Side-chain edits to a minibinder against a Priestia GNAT-family acetyltransferase

Target acetyltransferase sequence: MIVRKAREEETSSIETVTLAAYEQYAAVKSEAHWKRYRKGILHTLSEEKKFECIVAEIDGEMAGSVLFYPPNTDVYGGLLKPFPWAEIRLLAVAPSHRRKGVANALLEACEKKSRELGCSYLGLHTDHSMEHAIKLYTKRGYVRFPDNDFYPVKDLHVMAFRKSV

Starting minibinder, 77 residues: MSRSNRVKLSAEQMRIMERVMKALADGDEQGAADLLADFTDDELDEALAFLFGLYGGNGELLHRFLDEVIRRARARQ

Structure prediction before any mutation:
């Protein structure tokens, strides 16, 4: 397995892997919900100047990707003041490459990159519906950081986590 | 790369989106709709994509809330 920076020509592959990874959560709800969620994912991926994309490759195939936002980046459209540590978004594992350690390898690479940048933490946000992801993050030593929680709409709680790196 | 040529919100519209997000967080559906009143259908579609992109989450509440806000915004046009 190879974990590396994405190449410029890989944008379509990253979109494909990310959409495939996230479709399972939307298929439980409705086609209309997935259609909007899909557009939101593609919009985030189009903001290439804000992040570096890290990819995992197995046998020449893209197995996963994650967006790495450097410290002091406006990640959440002004809902949070920029913070002095790195943040990740859209951690994705291709369905065909699950249970091969891809998510852990991507997270480890982002944690190493955060240390190299001199960050004290690596952060992320998620919500209650991402139960499997929360278990993964907690097992890897990510802990709640409620000070960075936000509510994009009334009653939707987006929970901050971070790990000392 | 091909996505760089899509319809995008102007700098002024992005400042309006900051106010929209504050209204949404406060539960002020009418205030959010008033702020979006002059957006075209394509601009409203892009505003939705921006909002869903920020939250990254599975939000049935977000879905229904934004449906109502967009419906109100379009009714005022």
């Amino acid at each position: 397995m190879i974990v590396r920076k994405a190449r410029e020509e890989e944008t379509s592959s990253i979109e494909t892997v990310t959409l495939a990874a996230y479709e399972q959560y939307a298929a439980v709800k409705s086609e209309a919900h997935w259609k909007r969620y899909r557009k939101g994912i593609l919009h985030t991926l189009s903001e290439e100047k804000k992040f570096e994309c890290i990819v995992a490759e197995i046998d020449g195939e893209m197995a996963g990707s994650v967006l790495f936002y450097p410290p002091n980046t406006d990640v959440y459209g002004g809902l949070l003041k920029p913070f002095p540590w790195a943040e990740i978004r859209l951690l994705a594992v291709a369905p065909s490459h699950r249970r091969k350690g891809v998510a852990n390898a991507l997270l480890e690479a982002c944690e190493k990159k955060s240390r190299e940048l001199g960050c004290s933490y690596l952060g992320l946000h998620t919500d209650h519906s991402m139960e499997h992801a929360i278990k993964l993050y907690t097992k890897r030593g990510y802990v709640r950081f409620p000070d960075n929680d936000f509510y994009p709409v009334k009653d939707l709680h987006v929970m901050a986590f971070r790990k000392s790196v | 790369m091909s996505r760089s040529n899509r319809v995008k919100l102007s700098a002024e519209q992005m400042r309006i989106m900051e106010r929209v997000m504050k209204a949404l967080a406060d539960g002020d559906e009418q205030g959010a709709a008033d702020l979006l009143a002059d957006f075209t259908d394509d601009e409203l579609d892009e505003a939705l994509a921006f909002l869903f992109g920020l939250y990254g989450g599975n939000g049935e509440l977000l879905h229904r809330f934004l449906d109502e806000v967009i419906r109100r915004a379009r009714a005022r046009q």

In the starting model, binder helix 3 lay against target Arg36, Lys39, His43 and the loop around Tyr76. Helix 4 reached target Lys29, His33, Arg36 and the loop from Val153 to Leu156, while helix 1 touched both loops. All structures and binding effects here came from computational prediction, with no laboratory test behind them. Each mutant was built on and compared with the current lead, initially the starting design.

1. L54W enlarged a helix 3 leucine that rested against target Tyr76 and Gly77. Predicted affinity fell far below that of the current lead. The mutant could not be placed reliably on the target, so crowding by the larger ring is only a plausible guess.

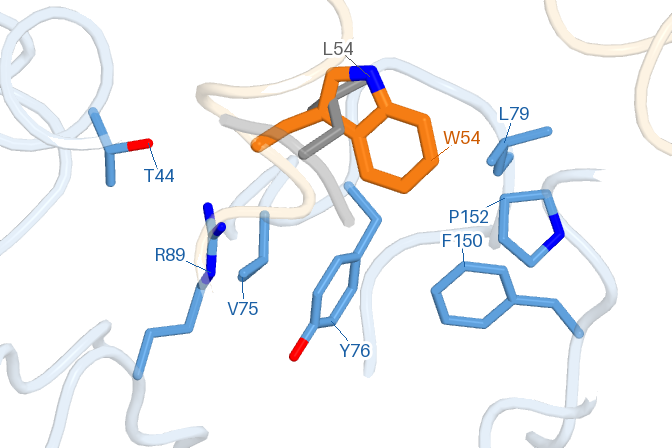
L54W near target Tyr76, Leu79 and Arg89, with the old side chain gray, the new one orange and target residues blue. The close-ups each come from a single predicted structure, whose polar contacts are dashed; some don't hold up in repeat predictions, and the text doesn't count them.

2. E60D shortened a helix 4 glutamate that formed a salt bridge with target Lys29. The predicted outcome was a wash. Asp60 only grazed the lysine, suggesting that the bridge contributed little.

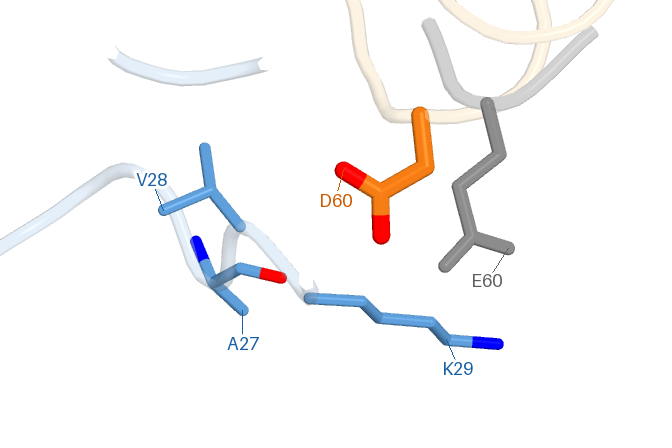
E60D beside target Ala27, Val28 and Lys29.

3. A49W replaced a helix 3 alanine that sat against target Lys39. I'd call this a heavy loser for predicted binding. No dependable bound arrangement emerged, perhaps because the helix lay too close to the target to accommodate an indole ring.

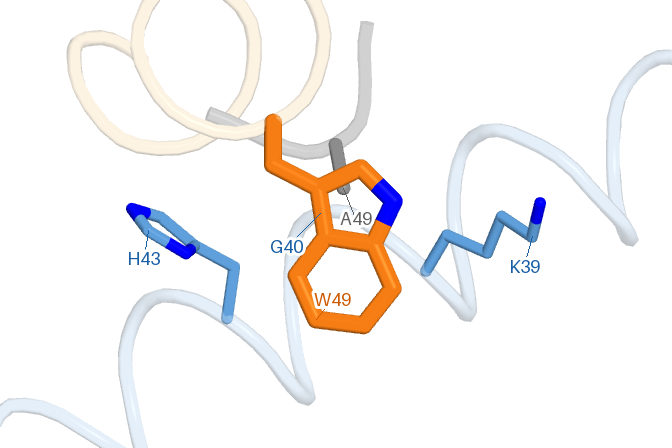
A49W with target Lys39, Gly40 and His43.

4. N58A removed a binder loop amide that hydrogen-bonded to target His33. The modelled complex showed essentially unchanged binding. Ala58 leaned on target Leu156, and binder Glu60 lost its salt bridge. Either those polar contacts were worth little or the new packing offset them.

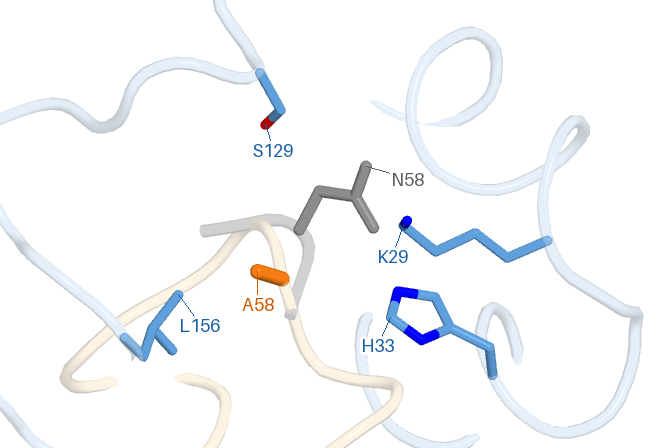
N58A among target Lys29, His33, Ser129 and Leu156.

5. M21A trimmed a helix 1 methionine that touched target Gly77 and Leu79. The result was no real change in computed binding. Ala21 still reached Leu79, so the long side chain seemed dispensable.

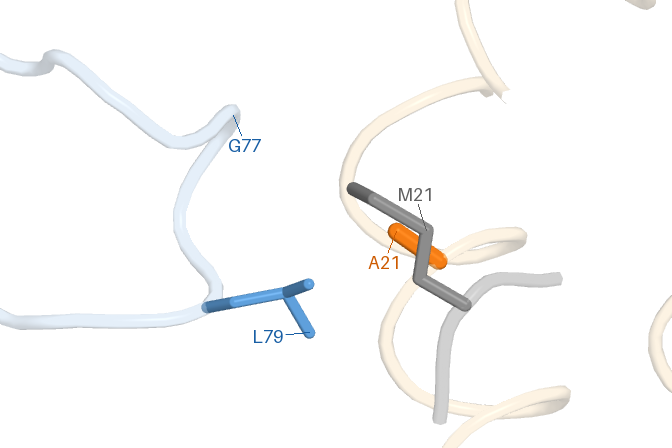
M21A next to target Gly77 and Leu79.

6. L66A shrank a helix 4 leucine that had no consistent contact with the target. Predicted affinity improved greatly, and this mutant became the current lead. Ala66 nestled against target Arg36, binder Asn58 gained hydrogen bonds to target Asp127 and Ser129, and binder Leu61 met target Val153, although the bridge to target Lys29 disappeared. The smaller side chain probably let the helix settle better against Arg36.

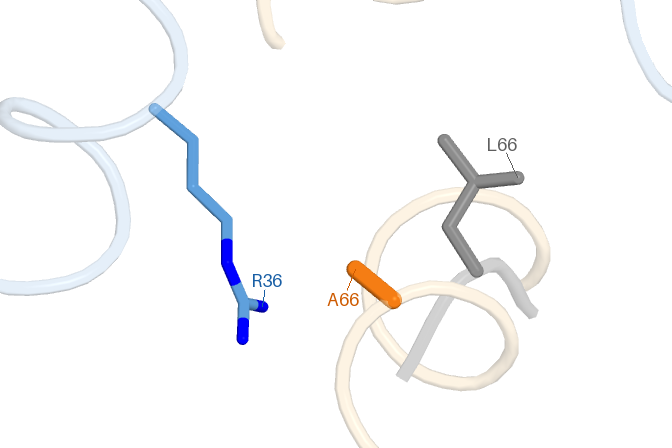
L66A beside target Arg36.

7. N58A was tried again with Ala66 in place, where the asparagine now hydrogen-bonded to target Asp127 and Ser129. Against the current lead, the prediction was a draw. Ala58 merely brushed those residues and target Leu156. Exposed hydrogen bonds often gain little over bonds to water, which could explain both results at this position.

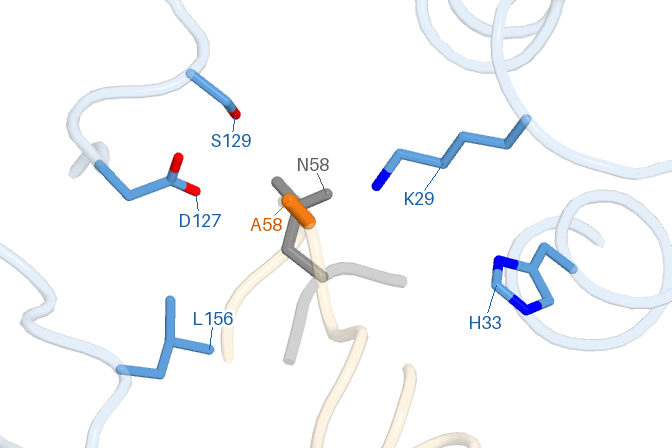
N58A with target Asp127, Ser129 and Leu156.

8. D67A removed the helix 4 carboxylate that paired with target Arg36. I'd call it a big loser for predicted binding. Ala67 made no lasting target contact, and binder His63 lost its backbone hydrogen bond with Arg36. The salt bridge likely both balanced the arginine's charge and positioned it for neighbouring binder residues.

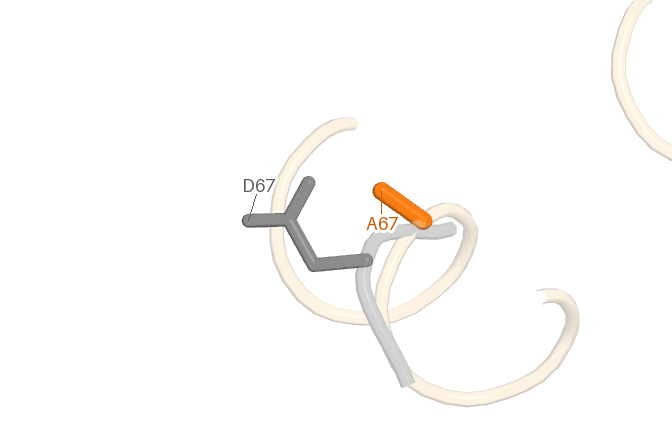
D67A with the old binder laid onto the new pose and no target residue close enough to draw.

9. A25L enlarged a helix 1 alanine that skimmed target residues Tyr151 through Lys154. Following the edit, modelled binding stayed about level. Leu25 packed against Tyr151, but that extra hydrophobic contact apparently offered no net benefit.

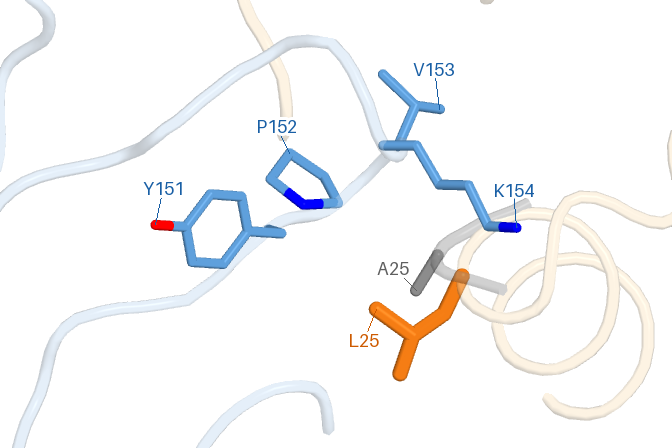
A25L alongside target Tyr151, Pro152, Val153 and Lys154.

10. E60N neutralized a glutamate whose backbone, in the current lead, hydrogen-bonded to target Asp155. The outcome was no real change in predicted binding. Asn60 kept that bond, as one might expect of a main-chain interaction. Together with E60D, this suggested a tolerant position.

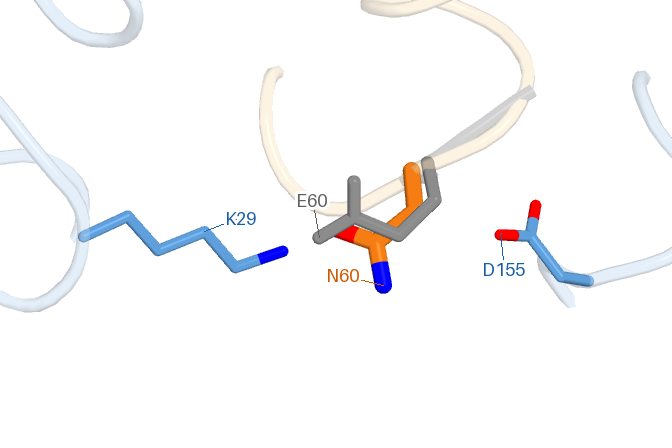
E60N with target Lys29 and Asp155.

11. G59S added a side chain to a binder loop glycine that lightly touched target Val153, Asp155 and Leu156. Computed affinity improved, and Ser59 joined Ala66 in the current lead. The serine hydrogen-bonded to Asp155, a good acceptor for a hydroxyl group. That bond may have outweighed the packing that binder Leu24 and Leu62 lost against target Val153.

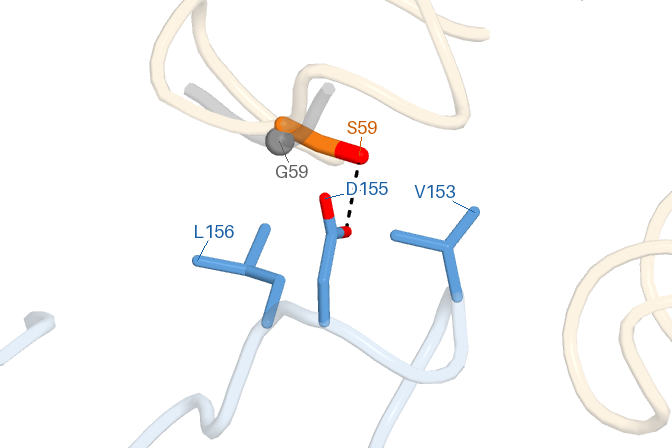
G59S near target Val153, Asp155 and Leu156.

12. H63W replaced a helix 4 histidine that lay against target His33 and Arg36 and hydrogen-bonded to the arginine. Relative to the current lead, the predicted outcome was a loss. Trp63 covered target Ala32, His33 and Arg36 and bonded to His33, but the hydrogen bonding to Arg36 was gone. Broader packing apparently could not replace that polar fit.

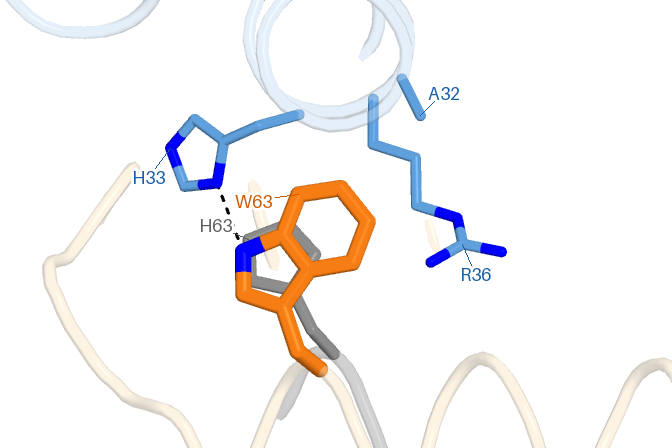
H63W against target Ala32, His33 and Arg36.

13. F52H swapped a helix 3 phenylalanine resting on target Arg36 for a smaller, more polar ring. I'd call this a severe loser for modelled binding. His52 still touched Arg36, but the binder shifted, and its Ser59 and Glu60 lost their hydrogen bonds to target Asp155. A phenyl ring is generally a better partner for an arginine's cationic group and may have held the binder in register.

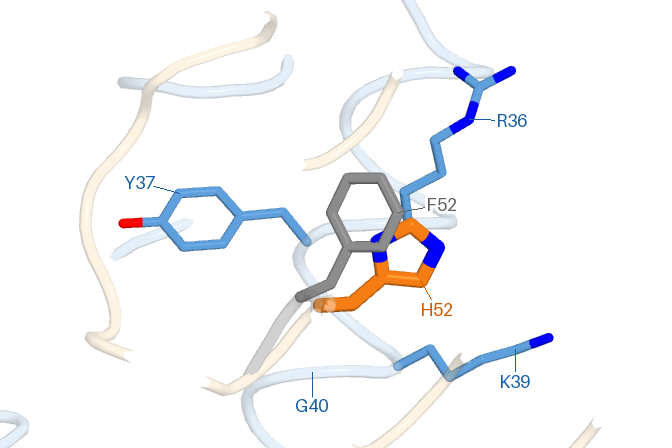
F52H among target Arg36, Tyr37, Lys39 and Gly40.

14. L61Q changed a helix 4 leucine that contacted target Lys154 and Asp155, with its own backbone bonded to the latter. The complex showed improved predicted binding, so this mutant became the current lead. Gln61 kept that bond, lay against target Val153 and Lys154, and added hydrogen bonds to the backbone of Lys154 and Asp155. An amide can satisfy exposed peptide groups as leucine cannot, which probably explained the gain.

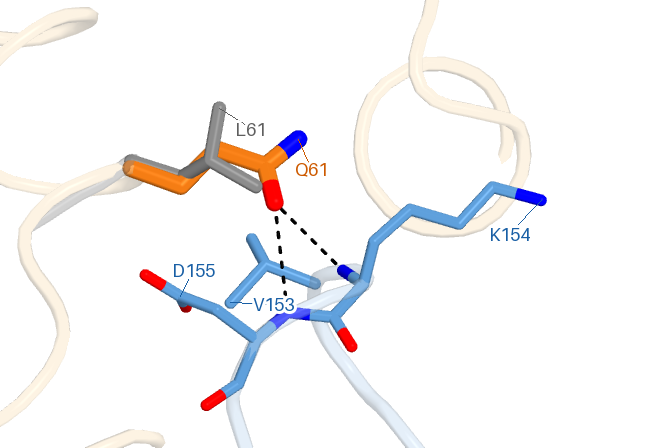
L61Q beside target Val153, Lys154 and Asp155.

15. I70W enlarged a helix 4 isoleucine that only just reached target Arg36. The outcome was no real change in expected binding, and the edit was not kept. Trp70 was equally peripheral, suggesting room for bulk but little to gain from it. A new salt bridge elsewhere, from binder Asp45 to target Lys39, brought no evident advantage.

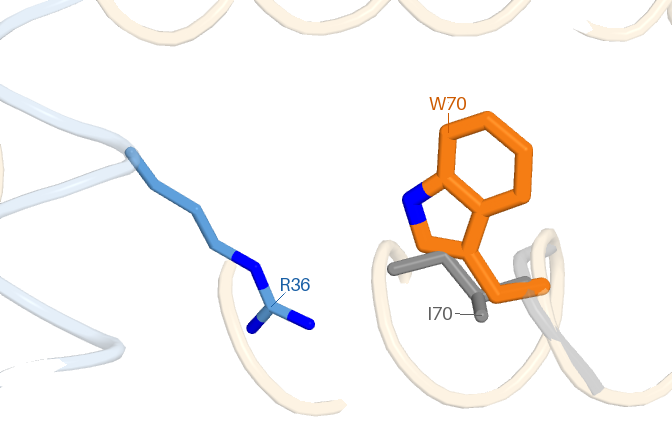
I70W near target Arg36.

The best design overall was mutant 14, which carried L66A, G59S and L61Q. Its interface was modelled with confidence, and it was predicted to bind far better than the start.

Final sequence: MSRSNRVKLSAEQMRIMERVMKALADGDEQGAADLLADFTDDELDEALAFLFGLYGGNSEQLHRFADEVIRRARARQ

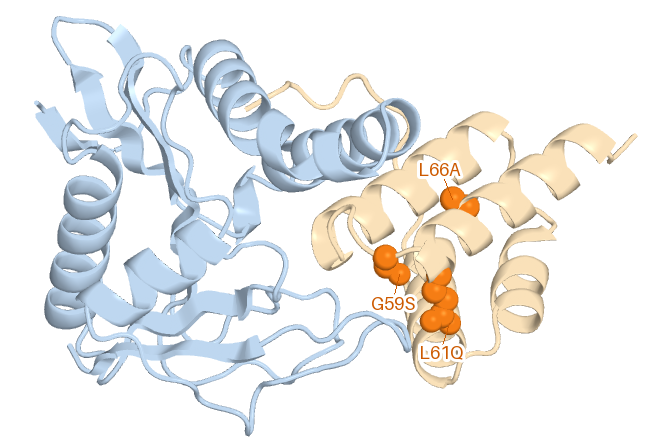
The whole final complex, with the target pale blue, the binder pale orange and side chains that differ from the start as orange spheres.

Above all, the predictions favored a close fit around target Arg36. On the binder, that meant a nonpolar aromatic ring at Phe52, hydrogen bonding from His63, a small side chain at Ala66 and a negative charge at Asp67. At the target's Lys154 and Asp155, they favored neutral hydrogen-bond donors, supplied by binder Ser59 and Gln61. Along helix 3, they favored keeping Ala49 small against target Lys39 and His43, and Leu54 moderately sized against target Tyr76.

The changes to avoid were tryptophan at binder positions 49, 54 or 63, histidine at 52, leucine at 66 and loss of the acid at 67. Binder positions 21, 25, 58, 60 and 70 tolerated the substitutions tried, with little effect on predicted binding even when contacts came or went.